Replacements in a minibinder against a DUF6916 domain-containing protein

The target is a DUF6916 domain-containing protein from an Anaerolineales bacterium.

Target sequence: MLDKLTRENFAPHLGEPFRMRLSETEWVDVVLHDVQSLGARPADGWGREHNARTEPFSVVFRFPRELAAPQMMFELSHETLGDLPGLFLVPVAMDENGRYYEAVFN

Starting binder sequence: MSKEEVKEILNKVKKEMQEIIEEYKKGGISFEELEDKIEKIIYDTSKDYPFLYNPLKNMWISMKRKIEREEAQ

Predicted structure:
């Protein structure tokens, strides 16, 4: 599922809310703030990488400012993209508009 | 394998990565040694659970990018 997603799948949804699960019954909106290419992957000895992308990318979500979430796996969902069941989100910035967390799609 | 078992493995590896990153930040190991240790953990875990390779690589690369941002400041 996540292994098949591309930067182009996310790009049309910049500025859109994604739902993030906080508990069995509670979800919060987080906004897709940025989508960034991480450059083309070199084609040398890869070891055990079976589904390595030709173009890895990252996405940044803006969380509500009051939500100081830990660095962990989160379940997200989007109306068009469907379930995103295990995004590892890392806090990378904070400002008056929110807290910014990055997920990498390597 | 259950969702809970997968979560436990991922959380355990996350904690192991964090500990090695802390050793690096304290100057106890080089950046190359940090990469080697973490890649070994990913490799060893993926032998038993091949479907965890991509999630663990994503996790490591996210942490590595955070380290790089912090060092650039």
């Amino acid at each position: 599922m996540l292994d098949k997603l591309t930067r182009e799948n996310f790009a049309p949804h910049l500025g859109e809310p994604f739902r993030m699960r906080l508990s069995e019954t509670e979800w919060v909106d987080v906004v897709l703030h940025d989508v960034q290419s991480l450059g083309a992957r070199p084609a040398d000895g890869w070891g055990r990488e079976h589904n390595a992308r030709t173009e890895p990318f990252s996405v940044v979500f803006r969380f509500p400012r009051e939500l100081a979430a830990p660095q962990m796996m989160f379940e997200l969902s989007h109306e068009t993209l469907g379930d995103l069941p295990g995004l590892f989100l890392v806090p990378v910035a904070m400002d008056e508009n929110g807290r910014y967390y990055e997920a990498v799609f390597n | 394998m259950s969702k809970e078992e997968v979560k436990e493995i991922l959380n355990k590896v996350k904690k192991e990565m964090q500990e090695i990153i802390e050793e690096y930040k304290k100057g106890g190991i080089s950046f190359e040694e940090l990469e080697d240790k973490i890649e070994k953990i990913i490799y060893d875990t993926s032998k038993d659970y091949p479907f965890l390779y991509n999630p663990l690589k994503n996790m490591w690369i996210s942490m590595k990018r955070k380290i790089e941002r912090e060092e650039a400041q």

All structures and binding effects described here are computed predictions, and none is an experimental finding.

1. What is the predicted binding outcome of K7F+N54D, with the starting binder as the baseline? Impaired binding. In binder helix 1, K7 has no stable partner, whereas F7 rests against target M73. In helix 3, N54 lies against target D3 and hydrogen-bonds to it, whereas D54 puts a negative charge beside that acidic residue. Binder N58 gains a hydrogen bond to the backbone of target V104. Repulsion between the two aspartates plausibly outweighs the new contacts, though this mutant does not separate the two replacements. Neither is kept.

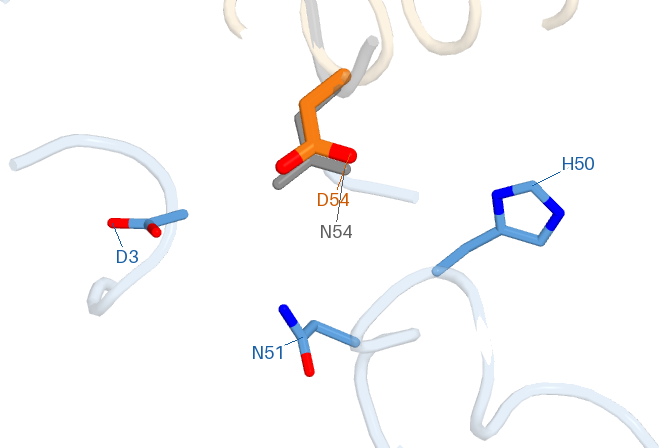
N54D, with the old side chain in gray, the new one in orange, and target D3, H50 and N51 in blue. Throughout, dashed lines are the polar contacts of just the one model drawn; the text follows the consensus of the predictions, so the two can differ.

2. What is the predicted binding consequence of K57M? Improvement. K57, in binder helix 3, forms a salt bridge with target E49, which methionine gives up for a glancing contact with target N106. Further along the helix, binder S62 gains a hydrogen bond to the backbone of target V104. The methionine's own contact hardly explains the gain, but releasing the salt bridge may let the helix settle better against the target strand. K57M joins the baseline.

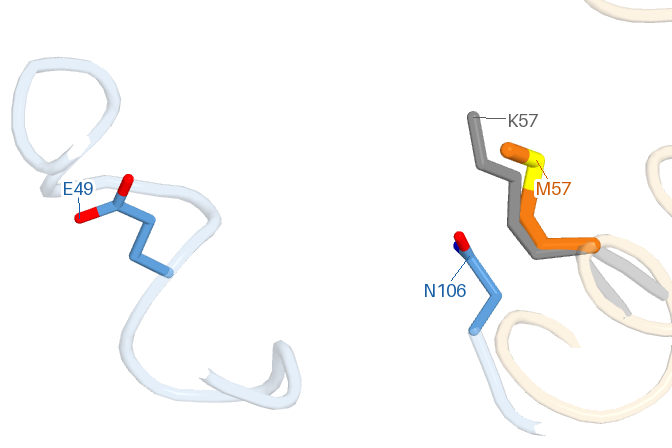
K57M, shown with target E49 and N106.

3. Does Q18R+P55A reduce the binder's predicted affinity for the target? Yes, it reduces it greatly. Binder position 18, in helix 1, only brushes target Q71 before and after, and position 55, in helix 3, likewise only brushes target M73. These contacts do not explain the loss. Proline may help set the backbone shape early in helix 3, or arginine may be unsuitable at 18, but the two effects cannot be told apart. The baseline stands.

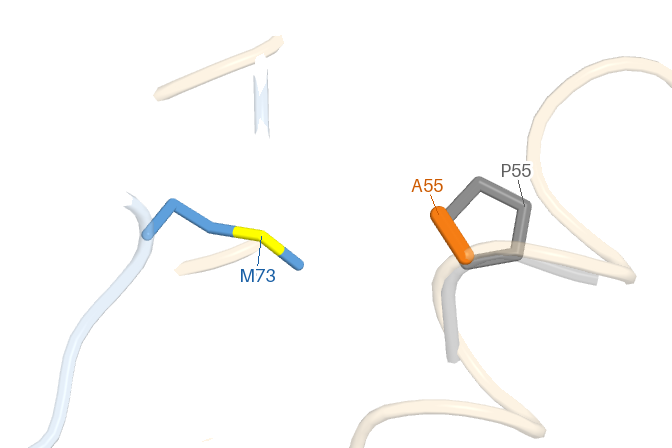
P55A, shown with target M73.

4. Is the Y43L+R65W mutant expected to hold the target more tightly? Seemingly not; its predicted grip loosens sharply. In the baseline, Y43 of helix 2 makes no lasting target contact, while R65 of helix 3 lies against target L38 and forms a salt bridge with target E102. The mutant cannot be placed reliably on the target, so its contacts are unknown. Exchanging a flexible, positive side chain for a bulky, neutral ring is the likelier cause, although Y43L may contribute. Both replacements are dropped.

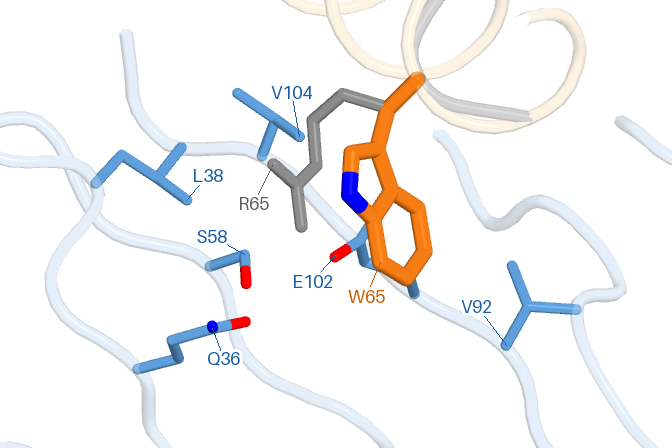
R65W laid onto the baseline pose, with target Q36, L38, S58, V92, E102 and V104.

5. Does R69Q make this binder stickier to the target in the model? No, it is predicted to be far less sticky. R69, near the end of binder helix 3, leans on target V92 and, like binder R65, pairs with target E102. With glutamine, no dependable bound arrangement emerges. Glutamine can donate hydrogen bonds but is shorter and uncharged, which suggests that this site needs arginine's reach, its charge or both. The baseline keeps R69.

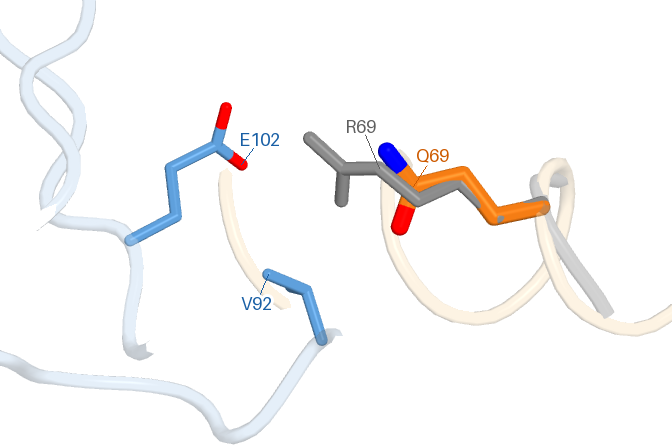
R69Q laid onto the baseline pose, with target V92 and E102.

6. How does predicted binding fare with N54Q? It is impaired. Binder Q54 still sits against target D3 but lacks the hydrogen bond that asparagine makes there. Binder Y53 picks up a contact with target W46, apparently too little to compensate. Both side chains end in an amide, so glutamine's extra methylene probably carries that group out of a favorable position. The baseline keeps N54.

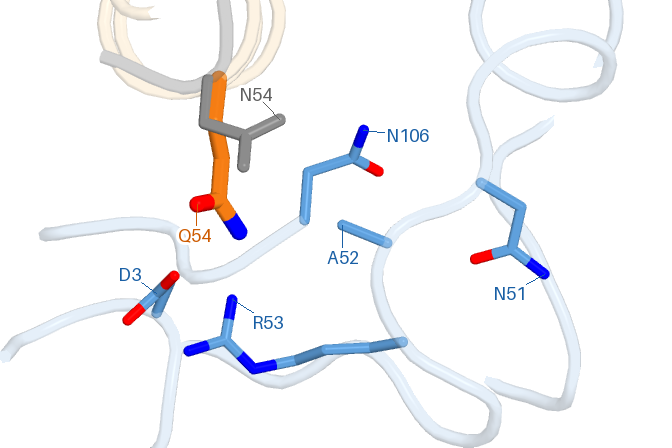
N54Q, shown with target D3, N51, A52, R53 and N106.

7. What word describes the predicted binding consequence of R69N? Decline, and a steep one. The binder gives up the arginine that touches target V92 and pairs with target E102, and its placement becomes uncertain. Asparagine is neutral and even shorter than glutamine. The similar results with both amides support the inference that polarity alone cannot stand in for a long, positive side chain here. The baseline is unchanged.

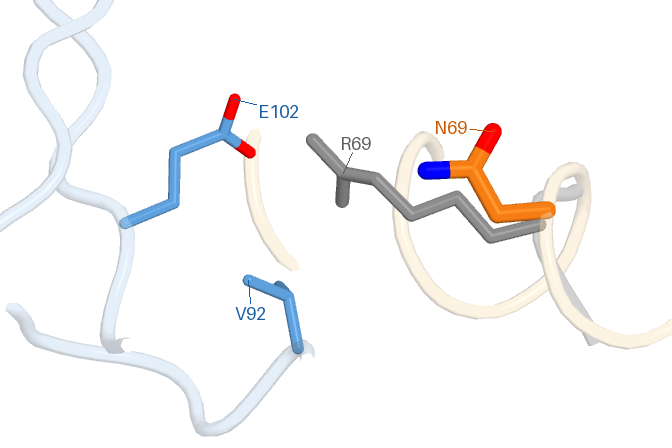
R69N superimposed on the baseline pose, with target V92 and E102.

8. Does M63A lower the binder's computed affinity for the target? Yes, by a wide margin. M63, in binder helix 3, lies against the aromatic ring of target F88, and the alanine mutant has no trustworthy bound structure. Methionine is flexible and nonpolar, well suited to covering a ring, whereas alanine offers only a methyl group. Alanine generally favors helices, so lost hydrophobic packing is a likelier explanation than lost helicity. M63 stays.

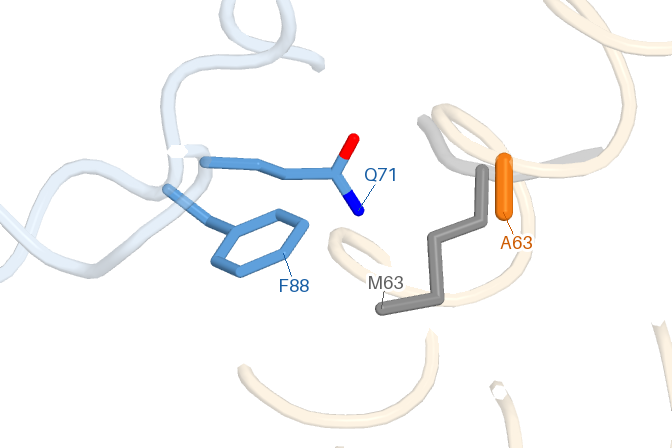
M63A, shown with target Q71 and F88.

9. Does the Q18H+P55G mutant hold on more tightly in the model? Seemingly not; its predicted grip is much looser. Binder H18 grazes target Q71 and G55 grazes target M73, just as the original residues do, so the contacts offer no explanation. This mutant shares the loss of P55 with mutant 3, which hints that proline's rigidity matters. Both also alter position 18, however, so that remains an inference. Neither replacement is carried forward.

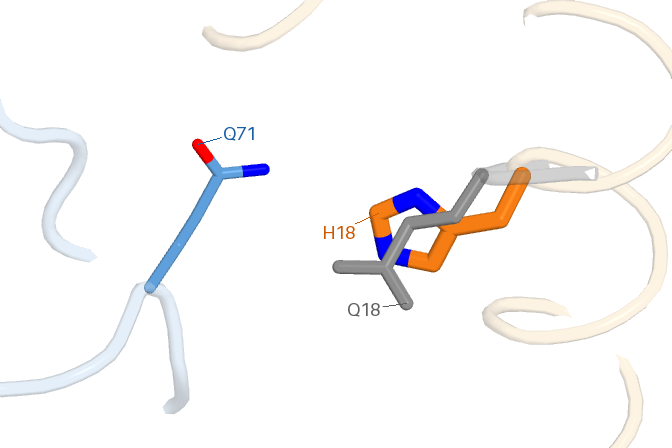
Q18H, shown with target Q71.

10. Is M63H+R65Y predicted to make the binder stickier? No, much less sticky. In the baseline, M63 covers target F88, while R65 meets target L38 and E102. The mutant's position is too uncertain to assign new contacts. Histidine is more polar and less pliable than methionine, and tyrosine cannot supply the positive half of a salt bridge. Either could account for the loss, in keeping with mutants 8 and 4. The baseline stands.

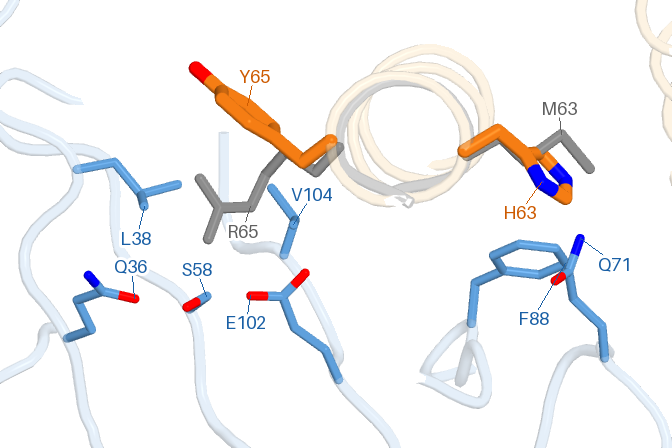
M63H+R65Y laid onto the baseline pose, with target residues including Q36, L38, Q71, F88 and E102.

11. What is the modelled binding outcome of Y43K+R69N? Severely impaired binding. Binder Y43 has no regular target partner to lose, but R69 again takes with it the contacts to target V92 and E102, and no reliable complex is predicted. R69N alone causes a large decline in mutant 7, so it suffices to explain this one. Y43K provides no rescue, and its own effect is unresolved. Both are discarded.

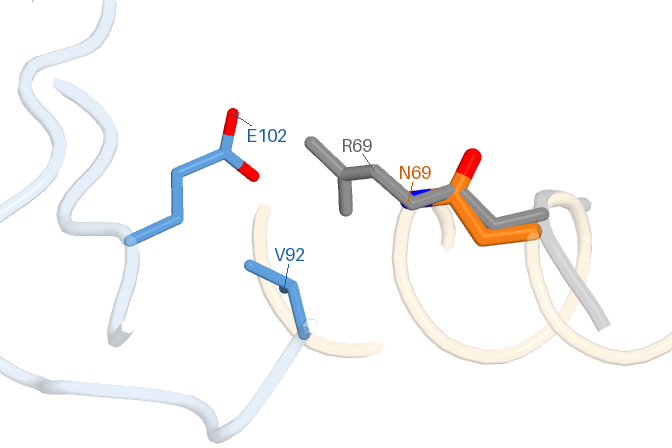
R69N from Y43K+R69N, laid onto the baseline pose with target V92 and E102.

12. What does Q18E+E39L bring to predicted binding? Improvement. Where binder Q18 only skims target Q71, E18 forms a hydrogen bond with it, and a carboxylate is a good acceptor for such a bond. Binder position 39, in helix 2, has no persistent target contact as either glutamate or leucine. The new bond is the visible explanation, but L39 could act through the binder's fold or charge, so neither earns sole credit. Both join K57M in the baseline.

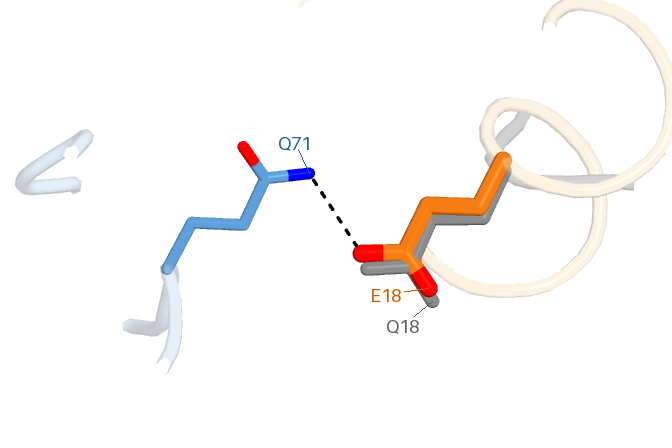
Q18E, shown with target Q71.

13. Does Y53F+N54F reduce the binder's expected affinity? Yes, it reduces it heavily. In the baseline, Y53 of helix 3 nestles against target loop residues W46 and H50, and N54 hydrogen-bonds to target D3. The mutant finds no convincing placement. Y53F removes only a hydroxyl, while N54F swaps a small amide for a large nonpolar ring. The sensitivity seen with N54Q makes position 54 the stronger suspect, without clearing Y53F. Neither is kept.

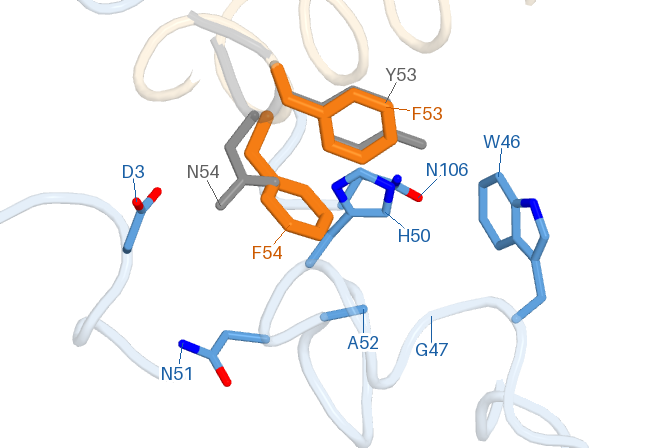
Y53F+N54F laid onto the baseline pose, with target residues including D3, W46, H50 and N106.

14. Is the N54L+K66H mutant predicted to grip the target more firmly? Seemingly not; its modelled hold weakens greatly. Leucine is close to asparagine in size, but its side chain cannot reproduce binder N54's hydrogen bond to target D3. Binder K66, in helix 3, lies along target V90 and hydrogen-bonds to the backbone of target P91, a reach that histidine may lack. With the bound arrangement in doubt, the loss cannot be divided between the two. The baseline is unchanged.

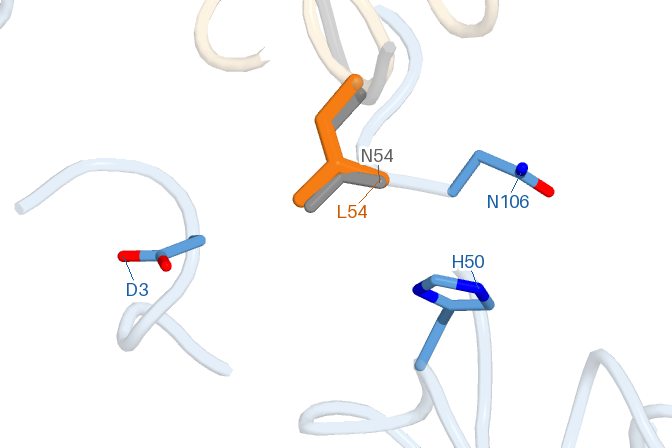
N54L, shown with target D3, H50 and N106.

15. Does L10K+K14L make this binder stickier in the model? Yes, it is predicted to be stickier. Both positions lie in binder helix 1. K10 keeps the contact that leucine makes with target M73, presumably through its hydrocarbon stem. L14 gives up lysine's hydrogen bond to the backbone of target Q71 but stays against target F88, and binder N58 gains a contact with target F105. A fully nonpolar neighbor may suit F88 better, although neither replacement is tested alone. Both enter the baseline.

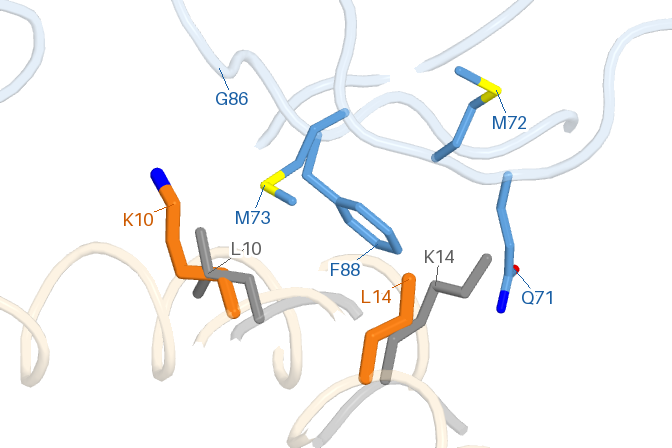
L10K+K14L, shown with target Q71, M72, M73, G86 and F88.

16. What is the predicted binding outcome of K7F alone? Essentially unchanged binding. Binder K7 now lightly touches target M73, and phenylalanine makes fuller contact with it, so an added nonpolar contact need not bring a gain. The result also points to N54D as the likely source of the decline in mutant 1, although the baseline differs. K7F is not adopted.

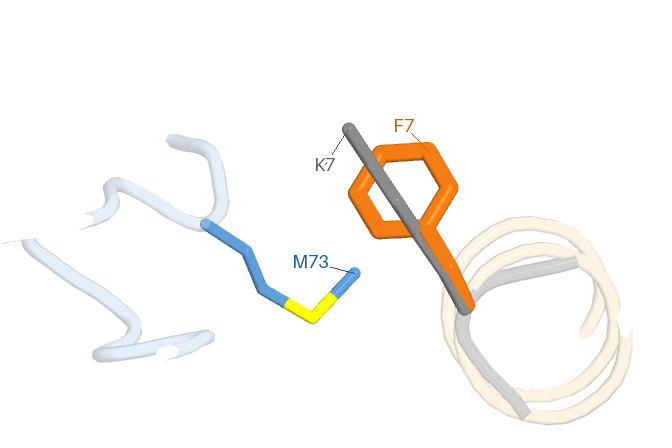
K7F, shown with target M73.

The best design overall is mutant 15, which carries L10K+K14L+Q18E+E39L+K57M. It is predicted to bind far better than the starting binder, and its interface is modelled with confidence.

Final binder sequence: MSKEEVKEIKNKVLKEMEEIIEEYKKGGISFEELEDKILKIIYDTSKDYPFLYNPLMNMWISMKRKIEREEAQ

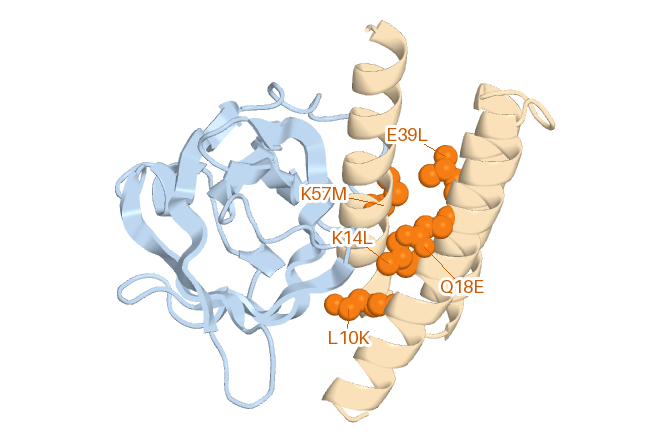
The final complex, with the target in pale blue, the binder in pale orange and the side chains that differ from the start as orange spheres.

Against this target, the predictions favor a binder whose helix 3 carries most of the interface. Target F88 is surrounded by nonpolar binder residues L14, M59 and M63, together with the small S62, while binder I61 lies against target V104 and N106. Short polar side chains bond to the target's backbone: binder N58 to N106, and binder S62 to V104. Toward the end of the helix, long positive side chains are favored. Binder R65 and R69 both pair with target E102, R65 also meets target Q36 and L38, and binder K66 spans target V90 and P91.

Early in that helix, the predictions favor keeping binder Y53, N54 and P55, though only N54 is tested alone. In the final model, Y53 rests on target H50, and N54 bonds to that residue's backbone in place of target D3. Methionine is preferred to lysine at binder position 57, despite the lost salt bridge. In helix 1, K10 beside target M73, L14 beside target F88 and E18 bonded to target Q71 are favored, each on the evidence of a paired replacement. The changes to avoid are neutral replacements for either arginine that meets target E102, a shortened side chain at binder position 63, and a longer, acidic or nonpolar one at 54, with the firmest evidence coming from R69Q, R69N, M63A and N54Q.